Researcher: What is the target, and where does the binder sit?

Modeller: It is an archaeal VapC ribonuclease. The site is mostly helical, mixing hydrophobic and charged side chains. All structures and binding outcomes here are predicted from modelled complexes, not measured.

Researcher: The target sequence is: MTETIVFDTEPLIAYLDDEPGSDTVEAWIDRVASGEVEGYVSPVTKTEVLYVGSRVGFRPGAVRASLERLEELGVTVSDPRACWDSAAALKEAYTMALGDAYALATADAVGGTLLVGADDDFDEVDADIVRFRDEPA

The starting 92-residue minibinder is: SKLSPEGRAVMNAASDIIYAEADDLFEEYFGEEVEEEELDEGDREDLIKILYFVIELALDEAEEVVLEEGIDDPEEVVALALEATKAYFAAQ

The two are predicted to dock like this:
Amino acid sequence: MTETIVFDTEPLIAYLDDEPGSDTVEAWIDRVASGEVEGYVSPVTKTEVLYVGSRVGFRPGAVRASLERLEELGVTVSDPRACWDSAAALKEAYTMALGDAYALATADAVGGTLLVGADDDFDEVDADIVRFRDEPA
Amino acid sequence: SKLSPEGRAVMNAASDIIYAEADDLFEEYFGEEVEEEELDEGDREDLIKILYFVIELALDEAEEVVLEEGIDDPEEVVALALEATKAYFAAQ
Repeated sequence: MTETIVFDTEPLIAYLDDEPGSDTVEAWIDRVASGEVEGYVSPVTKTEVLYVGSRVGFRPGAVRASLERLEELGVTVSDPRACWDSAAALKEAYTMALGDAYALATADAVGGTLLVGADDDFDEVDADIVRFRDEPA
Repeated sequence: SKLSPEGRAVMNAASDIIYAEADDLFEEYFGEEVEEEELDEGDREDLIKILYFVIELALDEAEEVVLEEGIDDPEEVVALALEATKAYFAAQ
């Protein structure tokens, strides 16, 4: 009944940097804030958003504040200890970044859908995903 | 976070300060490994993200001290976080 979404790095960067597709990410966040959807983010994903955000010119403190605002709206930070084994297995089995592996493991652990961007790496993964856009920015 | 708005501002300012040192911290903790193993760009980025993750754990520890003791100086928070970061890598 209640839909569950897990936010990957690319959607969150697109949201912060107002990239193409950001309106779709905002719509998911609004559904979390209303209670229609349960939303999750891995701490590893938050770390990747900090790193990528710094490269596009955001101050780390500003990114931290934005992520705290998402938590205030109802996005739950997952416990990485609950899925570290499956994340390690995913990273070894697939060519993917550590953050992507934790994001997939988190989605599996909570029984949710992973919100991803256009990355082709997810084309081959047998997982429940939804893309917020079809082309990279 | 259960911090007041002022405490959140202190933590966010501390985050700005400590991450400005990230390149130096990366060289300190991973420079030898990168050189010895001739790591590619993707492997280097994985190590950078590990550093960021450790820094976030250290900031979380420092945040608890801010909450309990009311620290209002971002530089003091950075000192706490750097000490926790150093302890993590020393245990490796």

Would it bind better or worse after changing arginine 8 to asparagine, serine 15 to phenylalanine and tyrosine 52 to isoleucine?

Modeller: On the binder's first helix, Arg8 forms a salt bridge with target Glu72, and Ser15 grazes target Pro60, Gly61 and Arg64. On its second, Tyr52 rests against target Leu50 and Tyr51. Predicted binding is far worse. No reliable pose emerges, and no single mutation can be blamed.

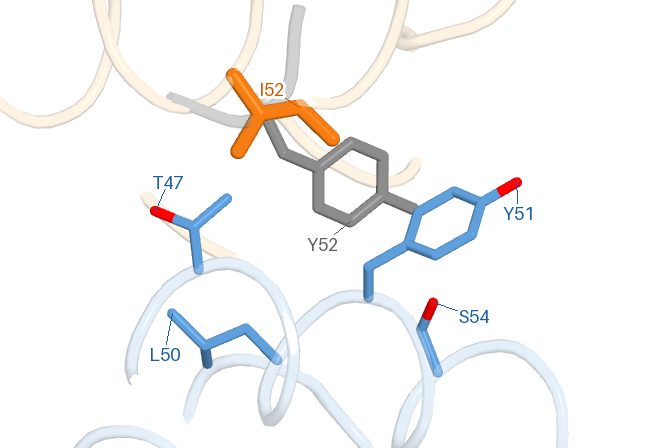
Tyrosine 52 to isoleucine, old side chain gray and new orange, with target Thr47, Leu50, Tyr51 and Ser54 blue. The close-ups each come from a single predicted structure, whose polar contacts are dashed; some don't hold up in repeat predictions, and the text doesn't count them.

Researcher: Gain, loss or no change from arginine 8 to tryptophan, serine 15 to isoleucine and tyrosine 19 to leucine?

Modeller: Besides Arg8 and Ser15, this replaces the binder's first-helix Tyr19, which lies against target Pro60. A large predicted loss. The binder's placement becomes uncertain; losing the Glu72 bridge or crowding position 15 could contribute.

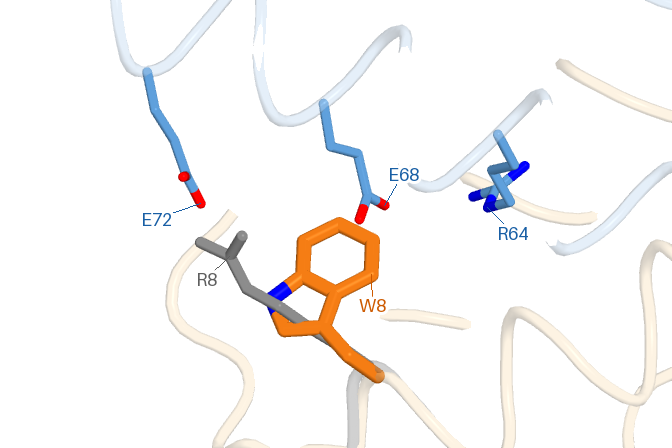
Arginine 8 to tryptophan, overlaid on the earlier pose, with target Arg64, Glu68 and Glu72.

Researcher: Does changing serine 15 to phenylalanine, tyrosine 52 to phenylalanine and glutamate 56 to tyrosine improve binding?

Modeller: Binder Glu56, a turn beyond Tyr52, touches target Leu50 and pairs with target Arg64. No, predicted binding is much worse. There is no dependable pose, perhaps because added rings crowd the interface.

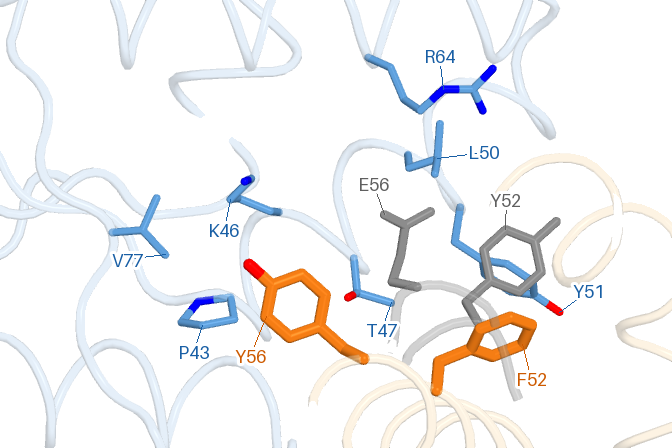
Glutamate 56 to tyrosine and tyrosine 52 to phenylalanine, with target Leu50, Tyr51 and Arg64.

Researcher: Does asparagine 12 to glutamate cost us anything?

Modeller: Binder Asn12, on the first helix, sits against target Gly61. No, it gains predicted binding, and this variant becomes the working design. Glu12 keeps that contact and bridges to target Arg59, while binder Leu59 now meets target Arg64. The added charge pairing probably helps.

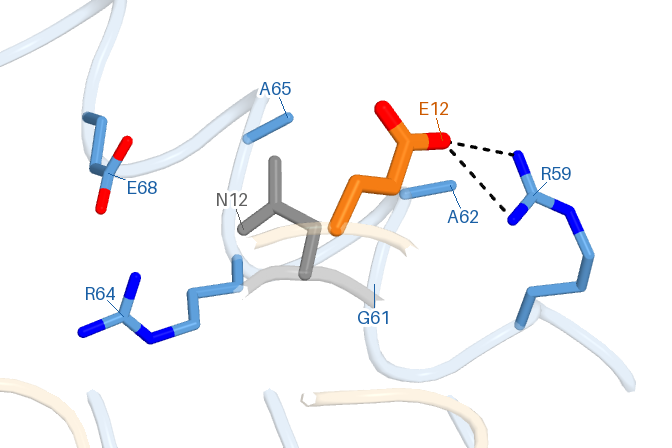
Asparagine 12 to glutamate, with target Arg59, Gly61 and Arg64.

Researcher: What happens if we then change glutamate 56 to phenylalanine?

Modeller: The glutamate still contacts target Leu50 and Arg64. Predicted binding stays put, so the mutation is not kept. The ring lies against target Lys46 instead, possibly offsetting the lost salt bridge.

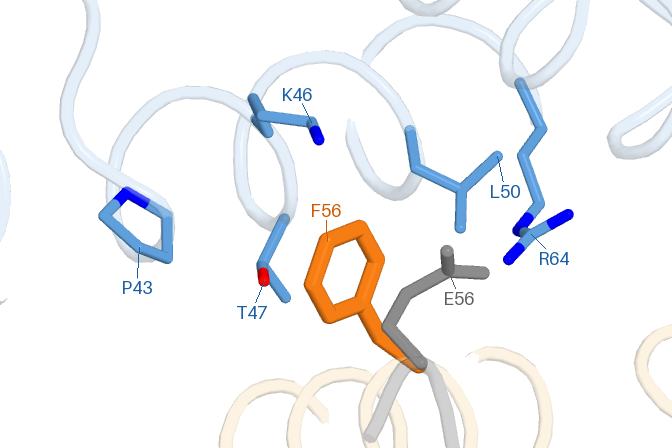
Glutamate 56 to phenylalanine, with target Lys46, Leu50 and Arg64.

Researcher: Could phenylalanine 53 to aspartate boost binding?

Modeller: Binder Phe53, on the second helix, covers target Pro43 and Thr47. No, it is predicted to reduce binding. The pose changes, and aspartate finds no lasting partner. A small charged group probably suits this patch poorly.

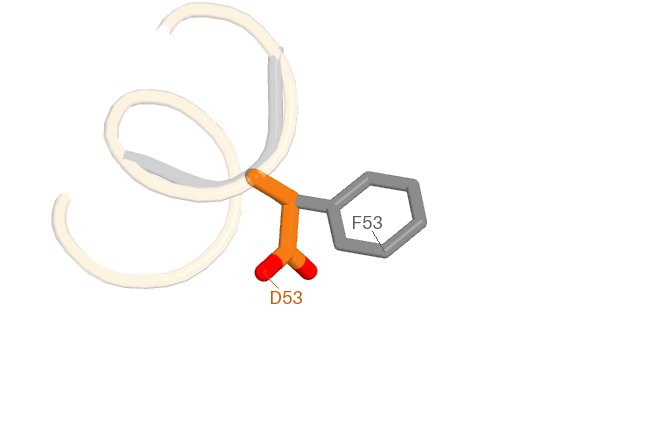
Phenylalanine 53 to aspartate, with the old binder overlaid on the new pose.

Researcher: Better or worse after glutamate 12 to threonine, tyrosine 19 to valine and isoleucine 48 to tyrosine?

Modeller: Binder Glu12 pairs with target Arg59, Tyr19 touches target Leu50 and Pro60, and second-helix Ile48 meets target Tyr51. Far worse, by prediction. No trustworthy pose remains; lost charge pairing and altered packing are both plausible causes.

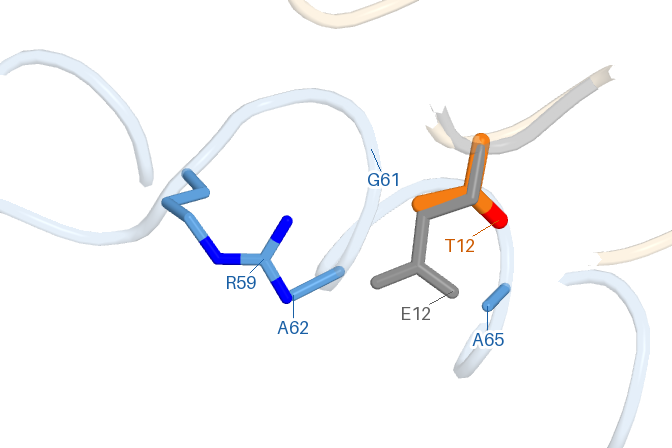
Glutamate 12 to threonine, overlaid on the earlier pose, with target Arg59 and Gly61.

Researcher: Gain, loss or no change from glutamate 56 to leucine?

Modeller: This again replaces the acid contacting target Leu50 and Arg64. A large computed loss, without a settled pose. The missing salt bridge alone cannot explain it, since phenylalanine is tolerated. Perhaps leucine cannot supply the ring's compensating contact.

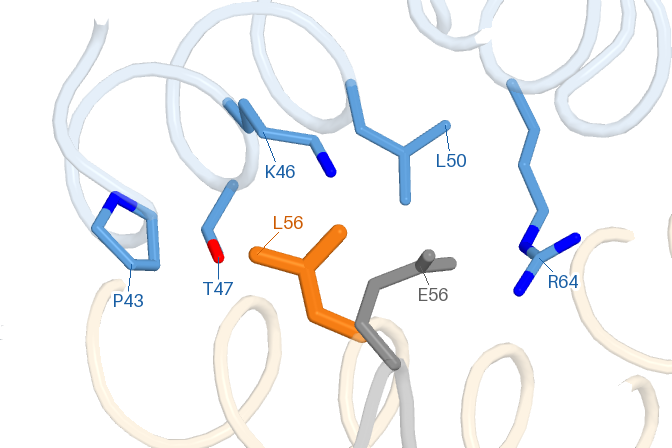
Glutamate 56 to leucine, overlaid on the earlier pose, with target Lys46, Leu50 and Arg64.

Researcher: Do arginine 8 to lysine, aspartate 16 to glycine and glutamate 63 to aspartate improve binding?

Modeller: Binder Arg8 pairs with target Glu72, Asp16 with target Arg59, and Glu63 with target Arg64. Asp16 also hydrogen-bonds to the target's Gly61 backbone. No, predicted binding falls sharply, and the pose is unresolved. Glycine may loosen the first helix, and the shorter charged side chains may not reach their partners.

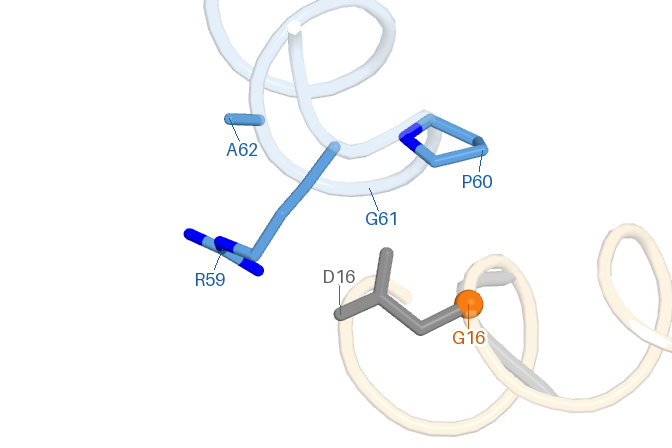
Aspartate 16 to glycine, overlaid on the earlier pose, with target Arg59 and Gly61.

Researcher: Does glutamate 45 to glutamine cost anything?

Modeller: In the working design, this second-helix residue only brushes target Tyr51. Yes, predicted binding drops. Glutamine skims target Tyr51 and Arg55, so contacts explain little, though negative charge near that arginine may matter.

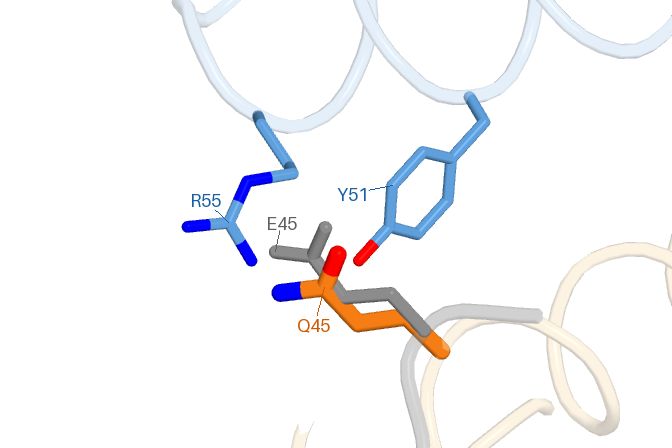
Glutamate 45 to glutamine, with target Tyr51 and Arg55.

Researcher: What happens with aspartate 23 to glutamate, lysine 49 to isoleucine and glutamate 69 to lysine?

Modeller: Of these, only second-helix Lys49 has steady contacts, lying against target Glu48 and Tyr51 and forming a salt bridge with the former. Predicted binding increases, and all three enter the working design.

Ile49 keeps the packing without the bridge, and the other two stay uninvolved. Binder Asp46 gains a salt bridge to target Lys91 and a hydrogen bond to the target's Leu98 backbone. Binder Tyr52 reaches target Thr47, while binder Tyr19 leaves target Leu50. Isoleucine may seat the helix better, but its effect is not isolated.

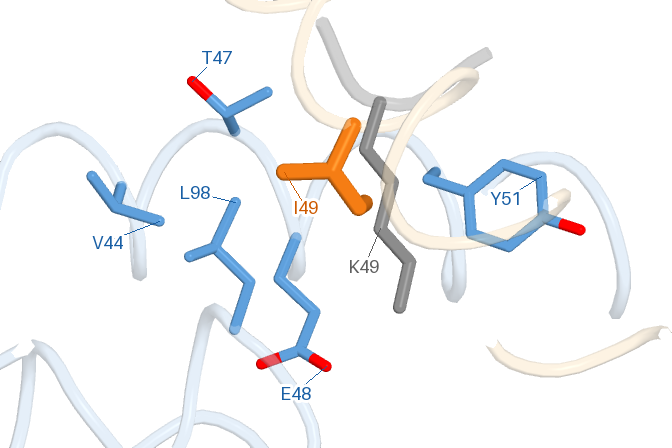
Lysine 49 to isoleucine, with target Glu48, Tyr51 and Leu98.

Researcher: Could alanine 22 to glutamate, phenylalanine 53 to tyrosine and aspartate 72 to threonine boost binding?

Modeller: Binder Phe53 now touches only target Pro43; first-helix Ala22 and loop residue Asp72 have no steady partner. Yes, binding is expected to rise, and the working design takes all three.

Binder Glu22 bridges to target Arg55, Tyr53 covers target Pro43 and Thr47, and Thr72 stays free. Binder Ser15 and Tyr52 gain hydrogen bonds to the target's Gly61 backbone and Ser54 respectively, though the bond to target Leu98 goes. Charge pairing and packing may both contribute.

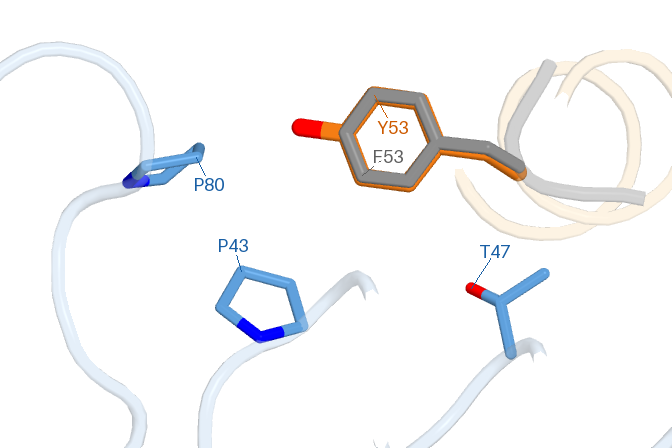
Phenylalanine 53 to tyrosine, with target Pro43, Thr47 and Pro80.

Researcher: Better or worse after isoleucine 49 to tyrosine, tyrosine 52 to histidine and leucine 59 to aspartate?

Modeller: Binder Ile49 and Tyr52 both press against target Tyr51, and binder Leu59 against target Arg64. Much worse, according to the prediction. No convincing pose appears, possibly because packing is disturbed along the second helix.

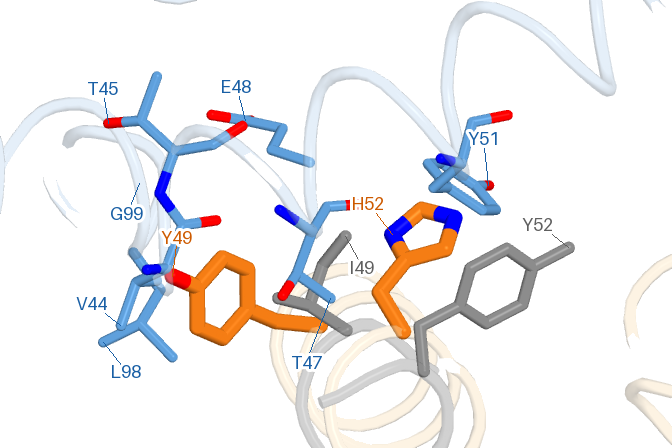
Isoleucine 49 to tyrosine and tyrosine 52 to histidine, overlaid on the earlier pose, with target Thr47, Glu48 and Tyr51.

Researcher: Gain, loss or no change from glutamate 12 to arginine, tyrosine 52 to valine and glutamate 56 to tyrosine?

Modeller: The two acids pair with target Arg59 and Arg64, and the tyrosine spans target Thr47, Leu50, Tyr51 and Ser54. A heavy predicted loss, with no reliable placement. Arginine may repel target Arg59, and valine probably cannot cover the ring's patch.

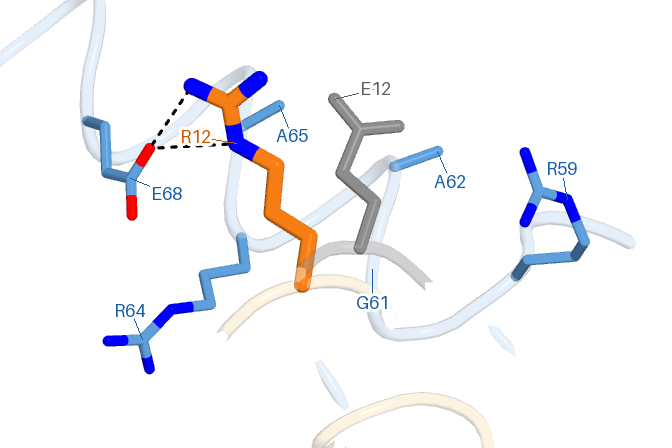
Glutamate 12 to arginine, with target Arg59, Gly61 and Arg64.

Researcher: Do methionine 11 to tryptophan, serine 15 to alanine and aspartate 60 to glutamate improve binding?

Modeller: Binder Met11 grazes target Arg64, binder Asp60 pairs with it, and Ser15 bonds to the target's Gly61 backbone. No, modelled binding is far worse. Trp11 still only grazes, Ala15 trades the hydrogen bond for contact with target Pro60, and Glu60 has no steady partner. Binder Glu12 loses target Arg59, and binder Leu59 and Glu63 lose their hold on target Arg64. This network appears sensitive to geometry as well as charge.

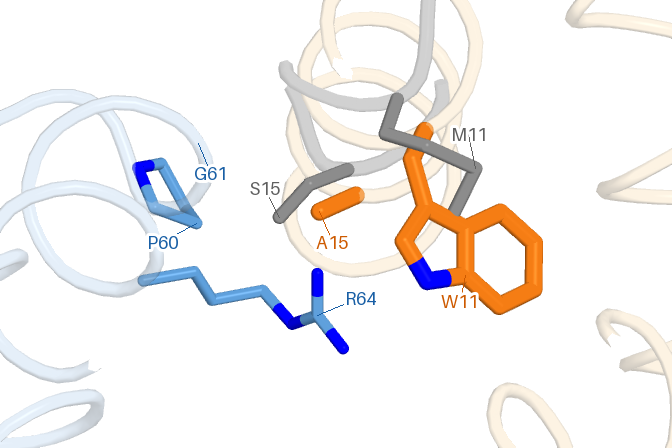
Serine 15 to alanine and methionine 11 to tryptophan, with target Pro60, Gly61 and Arg64.

Researcher: Do glutamate 12 to alanine, tyrosine 19 to phenylalanine and isoleucine 48 to valine cost anything?

Modeller: Binder Glu12 contacts target Arg59, Gly61 and Ala65, Tyr19 meets target Pro60, and Ile48 meets target Tyr51. Predicted binding holds about level, and the variant is not kept. Ala12 retains only target Gly61, Phe19 adds target Leu50, and Val48 keeps its partner. Binder Tyr52 gains a hydrogen bond to target Arg55 but leaves target Thr47, and binder Ser15 and Asp46 lose their polar links. The new contacts may balance the losses.

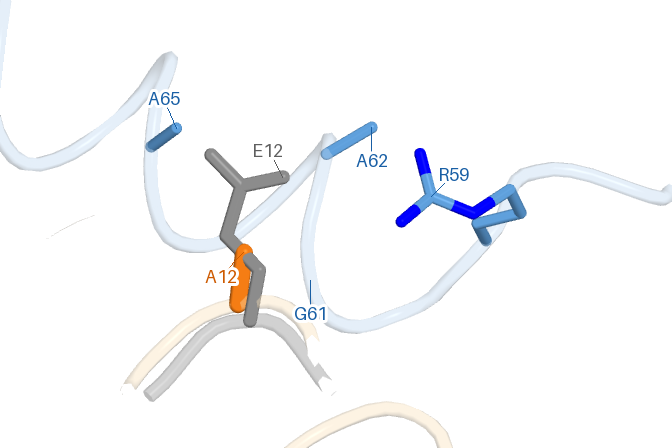
Glutamate 12 to alanine, with target Arg59, Gly61 and Ala65.

Researcher: Which design comes out best?

Modeller: The working design carrying Glu12, Glu22, Glu23, Ile49, Tyr53, Lys69 and Thr72. It is predicted to bind far better than the start, with a confidently modelled interface. Its sequence is: SKLSPEGRAVMEAASDIIYAEEEDLFEEYFGEEVEEEELDEGDREDLIIILYYVIELALDEAEEVVLEKGITDPEEVVALALEATKAYFAAQ

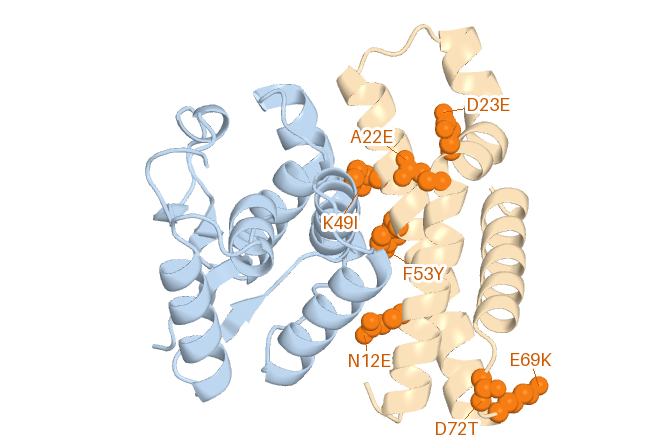
The final complex, target pale blue and binder pale orange, with side chains changed from the start as orange spheres.

Researcher: What does this target want from a binder?

Modeller: The predictions favor acids facing its basic residues: binder Glu12 and Asp16 at target Arg59, Glu22 at target Arg55, Asp46 at target Lys91, and Glu56, Asp60 and Glu63 around target Arg64. Binder Arg8 complements target Glu72. Some bridges can be traded, as phenylalanine at 56 and the variant with alanine at 12 suggest.

They also favor aliphatic side chains at binder positions 48 and 49 against target Tyr51, leucine at 59, rings at 19, 52 and 53, and a small hydrogen-bonding serine at 15.

They argue against aspartate at 53, leucine at 56 and glutamine at 45, each unfavorable alone. Bulk at 15, glycine at 16 and replacing binder Arg8 or Tyr52 also look risky, though that evidence comes only from combined mutations.